Redesigning a minibinder against TusC, step by step

The target is the sulfurtransferase complex subunit TusC from Pseudoalteromonas, part of a sulfur-relay system that helps modify tRNA. The binder is a 71-residue minibinder.

Target sequence: MTKVLVITEHAPYHLSSLKDALDMALIFAAVDAEVAWLFVGQSIHSLRKNQNPRILGMKDVFKSMKTLDIYDVDQLYVSQQCLEASGLTADCLVLEVKVLSSDEQSTLINSFEKVVTL
Starting binder sequence: MEIDLRLERAIRIRSKNKDIRVELYESDDGYVLVIEDENSGEIEVAVFEDPEEAEKVVVKIMRDLVPLFLQ

This is the structural model for those sequences.
Amino acid sequence: MTKVLVITEHAPYHLSSLKDALDMALIFAAVDAEVAWLFVGQSIHSLRKNQNPRILGMKDVFKSMKTLDIYDVDQLYVSQQCLEASGLTADCLVLEVKVLSSDEQSTLINSFEKVVTL
Amino acid sequence: MEIDLRLERAIRIRSKNKDIRVELYESDDGYVLVIEDENSGEIEVAVFEDPEEAEKVVVKIMRDLVPLFLQ
Repeated sequence: MTKVLVITEHAPYHLSSLKDALDMALIFAAVDAEVAWLFVGQSIHSLRKNQNPRILGMKDVFKSMKTLDIYDVDQLYVSQQCLEASGLTADCLVLEVKVLSSDEQSTLINSFEKVVTL
Repeated sequence: MEIDLRLERAIRIRSKNKDIRVELYESDDGYVLVIEDENSGEIEVAVFEDPEEAEKVVVKIMRDLVPLFLQ
């Protein structure tokens, strides 16, 4: 019923933003909110396939990202402009996400009344 | 002499009726937590020396904000 958009923009190892965003997304899902998550800026690196989370001390967060599907958090989006700026494509990503153009991103954001930015 | 504050955590929760910003800064002397209600203009500031205490408060704020934000 209630719809919440989580937007992250910082690198996964900066400001604890990935961990905080994941914690909030799962809490929202646990109370039956419909959760969407939009990755922009450097946060798109949270989804890269070739990360070594053990070197970066993020293996617990990476394991928790894999559980999003179990909690029915499957509305995952990534900015096309941000992928291109980083030299990445959708096939570089570990999760099934939808790539949004700038117009689609604006439409997504405007469709949500409740937004959390991290 | 200026106080050098370094942003460590930032969360903004907004809806039609709520716009809350929570920011945690690190300084040489400890941590500064700033909570601002953008709608009312109220600002709360807390200072901590202990990083574990600052973390507990931020986590509690996140958990307390969820049910308020969803209502």

All structures and binding outcomes on this page are computed by a structure prediction model; no assay has measured any of them.

The site on the target combines a helix, carrying Asp20, Met24, Ile27 and Phe28, with a strand running from Lys114 to Leu118, and Thr2 lies nearby. The binder meets it with two elements. Its first strand contributes Arg9, which forms a salt bridge with the target's Asp20, and Ile11 and Ile13, which rest against Leu118 and Val116. In the same strand, Arg12 and Arg14 share backbone hydrogen bonds with Thr117 and Val115. Its helix adds Met62, Val66, Phe69 and Leu70, mostly facing the target's nonpolar residues.

Each step below makes one or more substitutions in the current lead and compares the result with that lead.

Step 1. The substitution is R9L, in the binder's first strand. Against the target, this variant is predicted to perform far worse than the current lead, which stays in place. Arg9 forms a salt bridge with the target's Asp20, and the model cannot place Leu9 reliably. The likely reason is charge: leucine has none to offer Asp20.

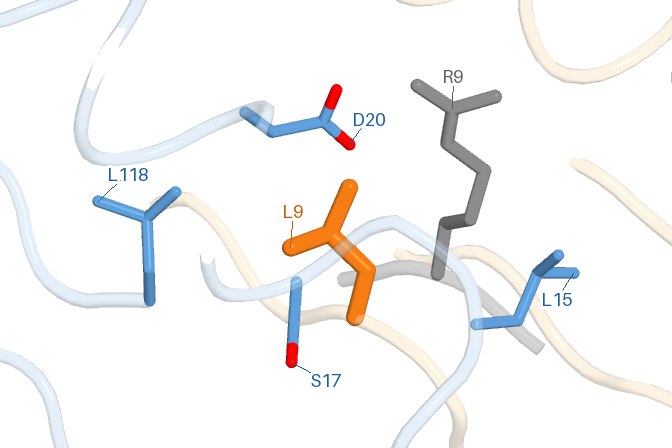
Close-up of R9L, with the old side chain in gray, the new one in orange and target residues Leu15, Ser17, Asp20 and Leu118 in blue. These views use one predicted model apiece and draw its polar contacts as dashes; a bond that most other predictions lack is treated as absent in the text.

Step 2. The substitution is S15N, in the loop after the first strand. For the binder in complex with the target, it is predicted to reduce affinity, and the lead is unchanged. Ser15 sits against the target's Lys114; the position of Asn15 is uncertain in the model. Asparagine is also polar, so its larger size may be what fits poorly here.

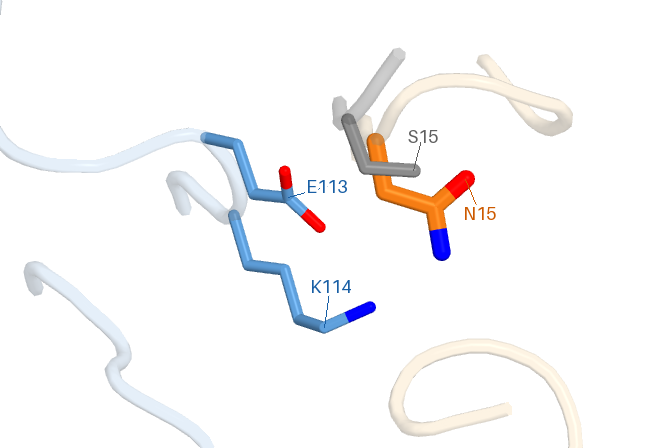
Close-up of S15N beside target residues Glu113 and Lys114.

Step 3. The substitution is S15W, at the same loop position. With this variant, binding is expected to decrease relative to the current lead, which is kept. The small Ser15 touches Lys114, whereas the model gives no dependable placement for Trp15. As with asparagine, the added bulk is a plausible cause.

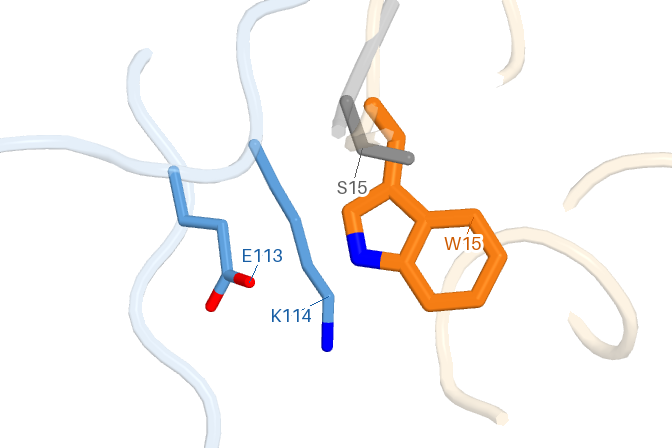
Close-up of S15W beside target residues Glu113 and Lys114.

Step 4. The substitutions are R9M + A10M, neighbors in the first strand. The double variant is predicted to be a much weaker binder than the current lead, so neither change is carried forward. Arg9 holds the salt bridge with Asp20, while Ala10 only grazes Thr117 and Leu118; neither methionine is placed with confidence. Loss of the charge at position 9 probably contributes, as R9L alone also fares badly, but the share due to A10M is unknown.

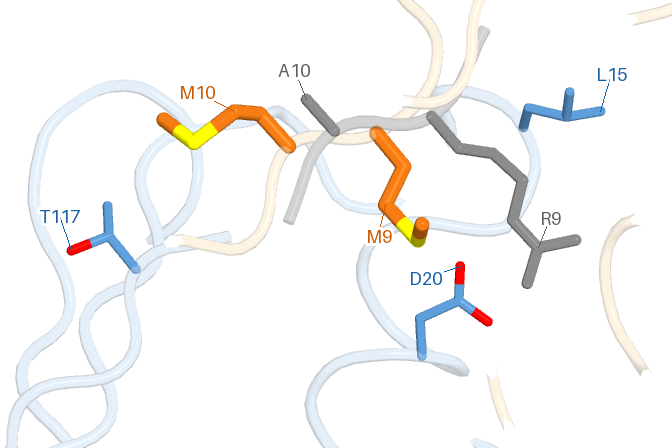
Close-up of R9M + A10M near target residues Leu15, Asp20 and Thr117.

Step 5. The substitution is I11L, in the first strand. Predicted binding holds steady, and the lead remains as it was. Ile11 lies against the target's Leu118, and Leu11 does the same. The two side chains are similar in size and equally nonpolar, which fits the level result.

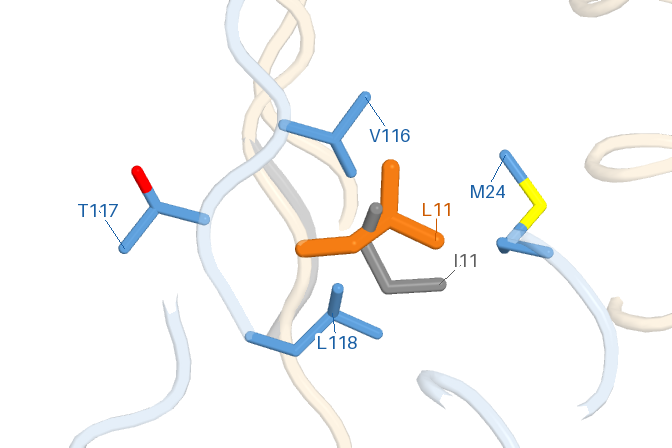
Close-up of I11L near target residues Met24, Val116, Thr117 and Leu118.

Step 6. The substitutions are L7K + F69K, one in the first strand and one in the helix. Against the target, the pair is predicted to perform far worse than the current lead, which stays. Leu7 makes only slight contact with Leu15, but Phe69 covers Phe28, Lys114, Val115 and Val116, and its backbone hydrogen-bonds to Lys114. Neither new lysine has a trustworthy position. A positive charge at position 69, close to Lys114 and nonpolar residues, is a likely problem, though the two changes are not separated.

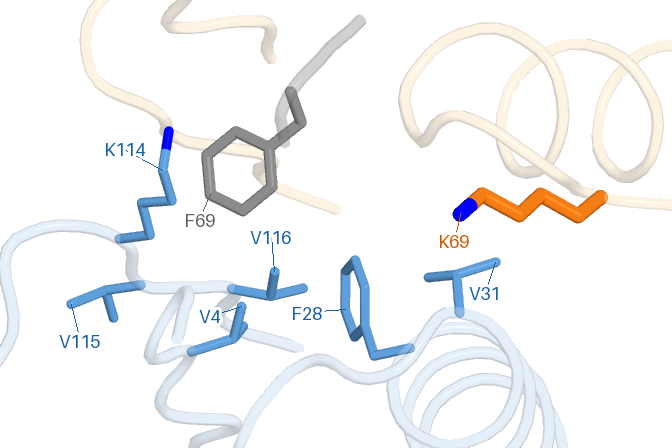
Close-up of F69K, laid onto the earlier design's pose, with target residues Val4, Phe28, Val31, Lys114, Val115 and Val116.

Step 7. The substitution is L70V, near the end of the helix. It is predicted to enhance affinity, and the variant becomes the new lead. Leu70 touches Thr2 and Phe28; Val70 keeps Phe28 and exchanges Thr2 for Val31. Elsewhere, Ile11 gains Asp20 and Ile13 gains Met24, while Phe69 loses Val116 and its backbone hydrogen bond to Lys114. The shorter side chain may simply let the helix settle differently.

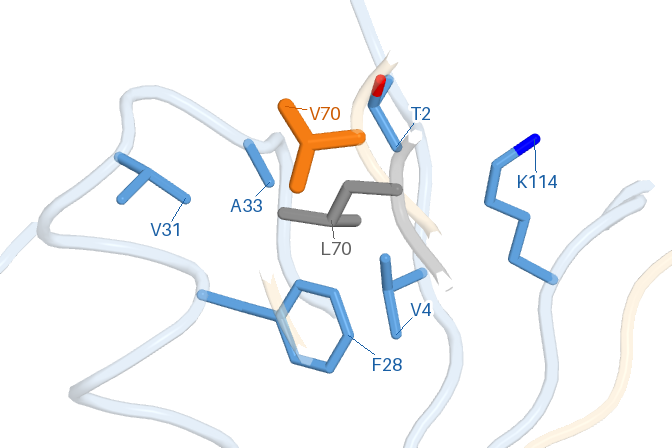
Close-up of L70V near target residues Thr2, Val4, Phe28, Val31, Ala33 and Lys114.

Step 8. The substitution is E53K, at the helix's other end. Binding is expected to stay level with the current lead, which is retained. Neither Glu53 nor Lys53 has a steady contact with the target, so a reversed charge here plausibly matters little. The modelled pose does shift: Ile11 trades Leu118 for Met24, and Arg12 loses its backbone hydrogen bond with Thr117.

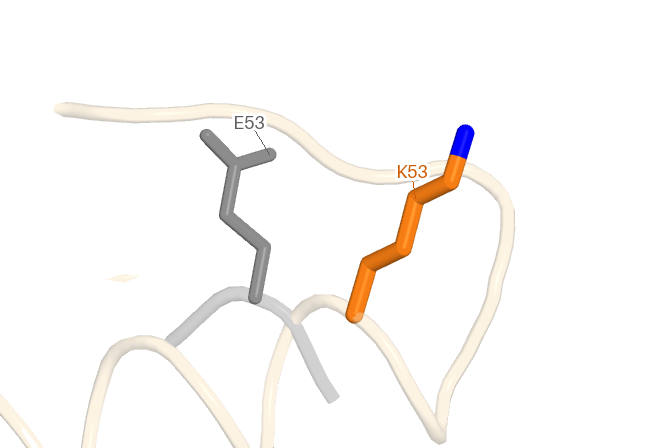
Close-up of E53K, with no target residue close enough to be drawn.

Step 9. The substitutions are R12H + F69L, in the strand and the helix. The double variant is predicted to be a weaker binder than the current lead, so both changes are dropped. His12 keeps the backbone hydrogen bond with Thr117. Leu69 still meets Phe28 and Lys114, as Phe69 did, and even gains a backbone hydrogen bond to Lys114. Ile13 loses Met24 and Ile11 loses Asp20, which may contribute, but the pair leaves the cause open.

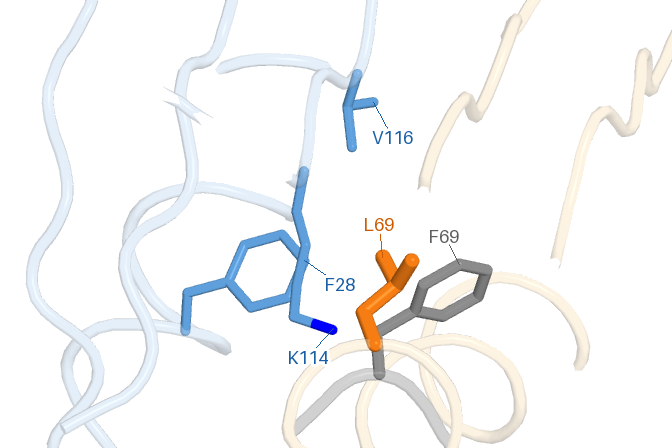
Close-up of F69L near target residues Phe28, Lys114 and Val116.

Step 10. The substitutions are V66F + V70Q, both in the helix. Predicted binding deteriorates sharply, and the lead does not change. Val66 rests on Ile27 and Phe28, and Val70 on Phe28 and Val31; both replacements are poorly resolved in the model. Polar glutamine suits such nonpolar neighbors badly, and phenylalanine may be too large, but the two effects cannot be told apart.

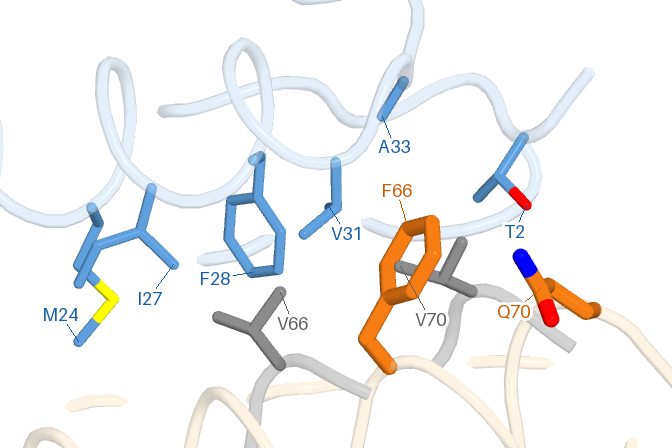
Close-up of V66F + V70Q near target residues Thr2, Met24, Ile27, Phe28, Val31 and Ala33.

Step 11. The substitutions are I11W + F69I, in the strand and the helix. Against the target, this pair is predicted to perform far worse than the current lead, which is kept. Ile11 touches Asp20 and Leu118, and Phe69 touches Phe28 and Lys114; the model is unsure where either new side chain goes. Tryptophan's bulk and the missing aromatic ring at position 69 are both candidates.

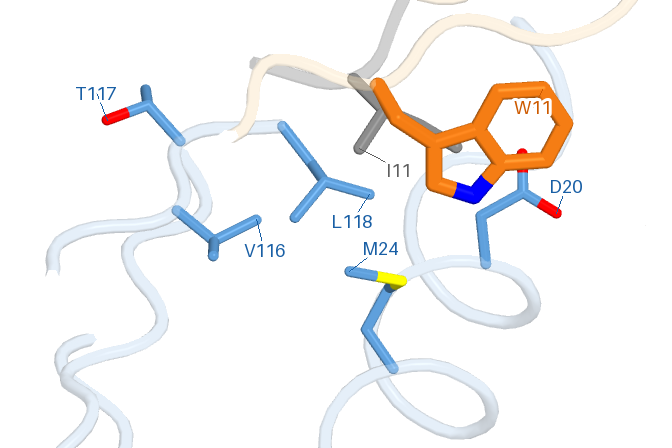
Close-up of I11W near target residues Asp20, Met24, Val116, Thr117 and Leu118.

Step 12. The substitution is F69L, now on its own. It is predicted to reduce affinity strongly, and the lead stands. Leu69 retains Phe28 and Lys114 and adds a backbone hydrogen bond to Lys114, so the contacts do not account for the drop. Loss of the aromatic ring is a reasonable guess. The result also shows that R12H is not needed for F69L to do harm.

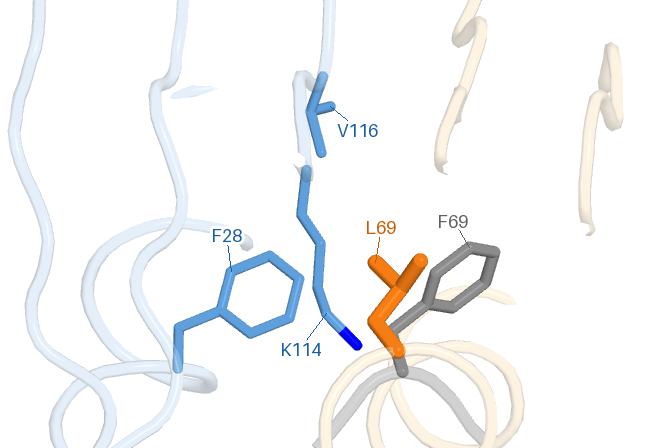
Close-up of F69L, made alone, near target residues Phe28, Lys114 and Val116.

Step 13. The substitutions are A10L + V66W, in the strand and the helix. With both in place, binding is expected to decrease greatly relative to the current lead, which remains. Ala10 has only marginal contact with Thr117 and Leu118, while Val66 covers Ile27 and Phe28. Neither replacement settles into a clear position. Both are much larger than the originals, so crowding is possible, from one or both.

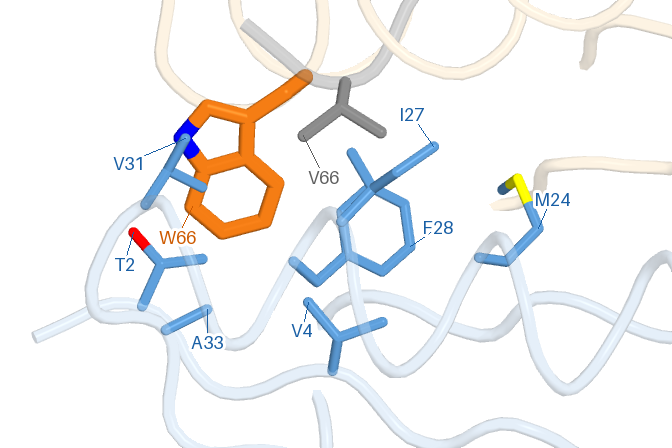
Close-up of V66W near target residues Thr2, Val4, Met24, Ile27, Phe28, Val31 and Ala33.

Step 14. The substitution is I11M, in the first strand. The variant is predicted to be a much weaker binder than the current lead, so isoleucine stays. Ile11 touches Asp20 and Leu118; Met11 has no well-defined place. Methionine is nonpolar too, so polarity is not the issue; its longer, unbranched shape may be, given that leucine is tolerated here.

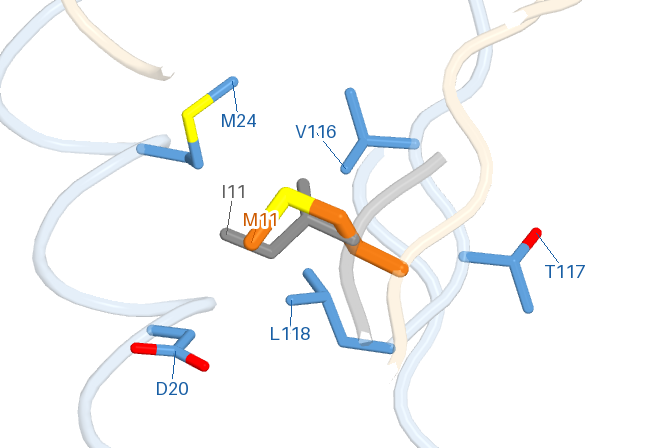
Close-up of I11M near target residues Asp20, Met24, Val116, Thr117 and Leu118.

Step 15. The substitutions are I13F + V70L, the second restoring the starting residue. Predicted binding improves, and both are carried into a new lead. Phe13 keeps the contacts of Ile13 with Met24 and Val116. Leu70 returns to Thr2 and Phe28, giving up Val31, and Phe69 regains Val116 and its backbone hydrogen bond to Lys114. The larger aromatic ring at position 13 may cover the nonpolar surface better, but the gain belongs to the pair.

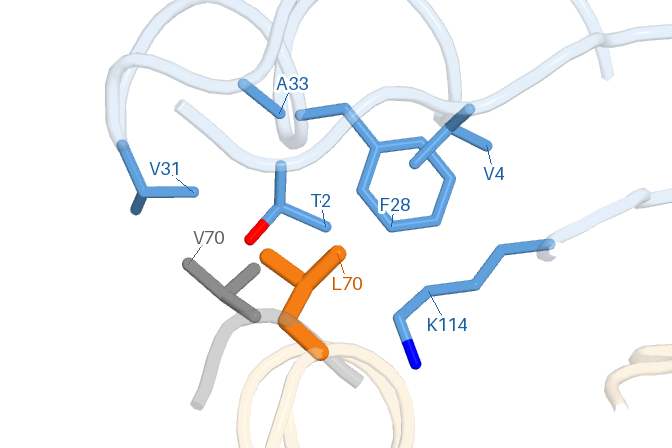
Close-up of V70L near target residues Thr2, Val4, Phe28, Val31, Ala33 and Lys114.

Step 16. The substitutions are L7I + R12K, both in the first strand. Against the target, the pair is predicted to perform far worse than the current lead, which holds. Leu7's faint contact with Leu15 disappears with Ile7, and Lys12 keeps the backbone hydrogen bond with Thr117. Such small differences do not explain so large a loss.

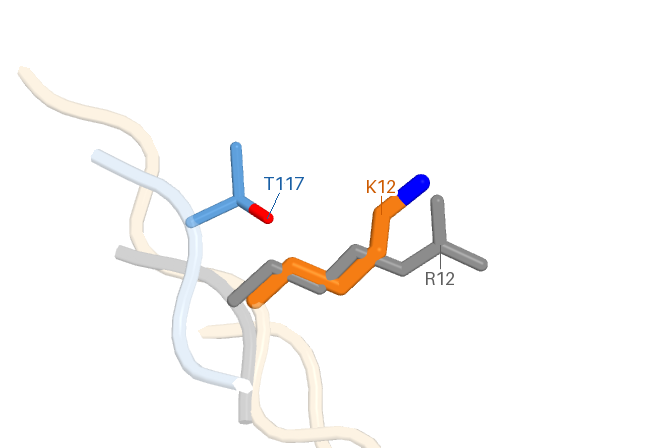
Close-up of R12K near target residue Thr117.

Step 17. The substitutions are R14Q + L33V, in the first and third strands. Together they are predicted to enhance affinity, and the variant becomes the new lead. Gln14 keeps the backbone hydrogen bond with Val115, and position 33 has no steady target contact before or after. Ile11 gains Met24 and Val116, while Met62 loses Met24. Removing a positive charge in the region of Lys114 might help, but the pair is not separated.

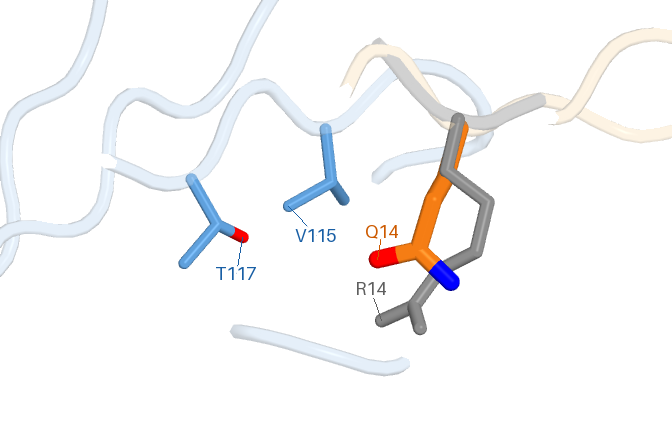
Close-up of R14Q near target residues Val115 and Thr117.

Step 18. The substitution is I11V, in the first strand. Binding is expected to stay level with the current lead, which is unchanged. Ile11 touches Met24, Val116 and Leu118; the smaller Val11 keeps only Leu118. It remains nonpolar, which may be enough here.

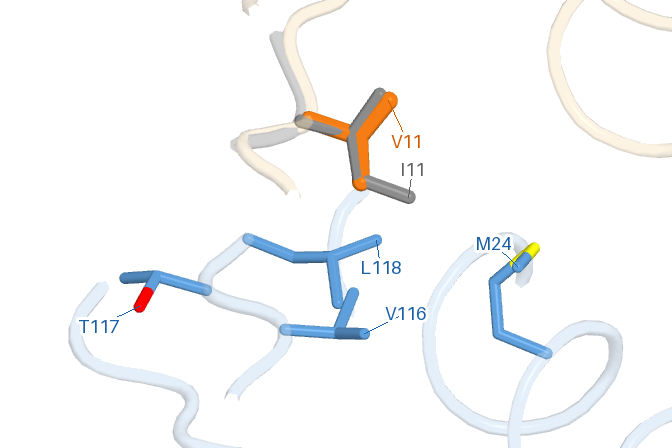
Close-up of I11V near target residues Met24, Val116, Thr117 and Leu118.

The best design overall is the lead from step 17, which differs from the start by I13F, R14Q and L33V. It is predicted to bind far better than the starting design.

Final binder sequence: MEIDLRLERAIRFQSKNKDIRVELYESDDGYVVVIEDENSGEIEVAVFEDPEEAEKVVVKIMRDLVPLFLQ

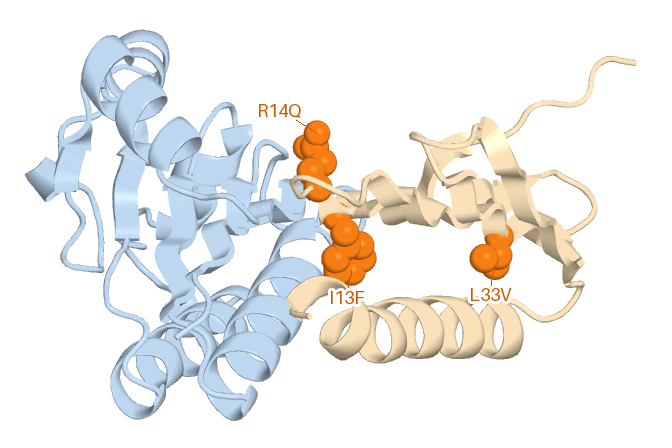
The whole final complex, with the target in pale blue, the binder in pale orange and the side chains that differ from the start as orange spheres.

What this target wants from a binder, as far as the predictions go, is a strand and a helix that each keep their character. In the strand, they favor a positive charge at position 9 to pair with the target's Asp20. Position 11 wants a compact nonpolar side chain: isoleucine, leucine and valine score alike, while methionine is much worse. Phenylalanine at 13, facing Met24 and Val116, looks favorable, though it is tested only alongside V70L. Positions 12 and 14 hold backbone hydrogen bonds to Thr117 and Val115; glutamine at 14 appears in a successful pair, and changes at 12 only in failing ones. At 15, next to Lys114, small serine is preferred to asparagine or tryptophan.

In the helix, the predictions favor an aromatic ring at 69, near Phe28 and Lys114, since leucine alone costs a great deal. Valine at 66 suits Ile27 and Phe28, and larger aromatics there occur only in failing pairs. Position 70 accepts leucine or valine, depending on the rest of the design. The things to avoid are an uncharged residue at 9, extra bulk at 15 and, more tentatively, lysine at 69 or glutamine at 70. Keeping contacts is no guarantee, as F69L shows.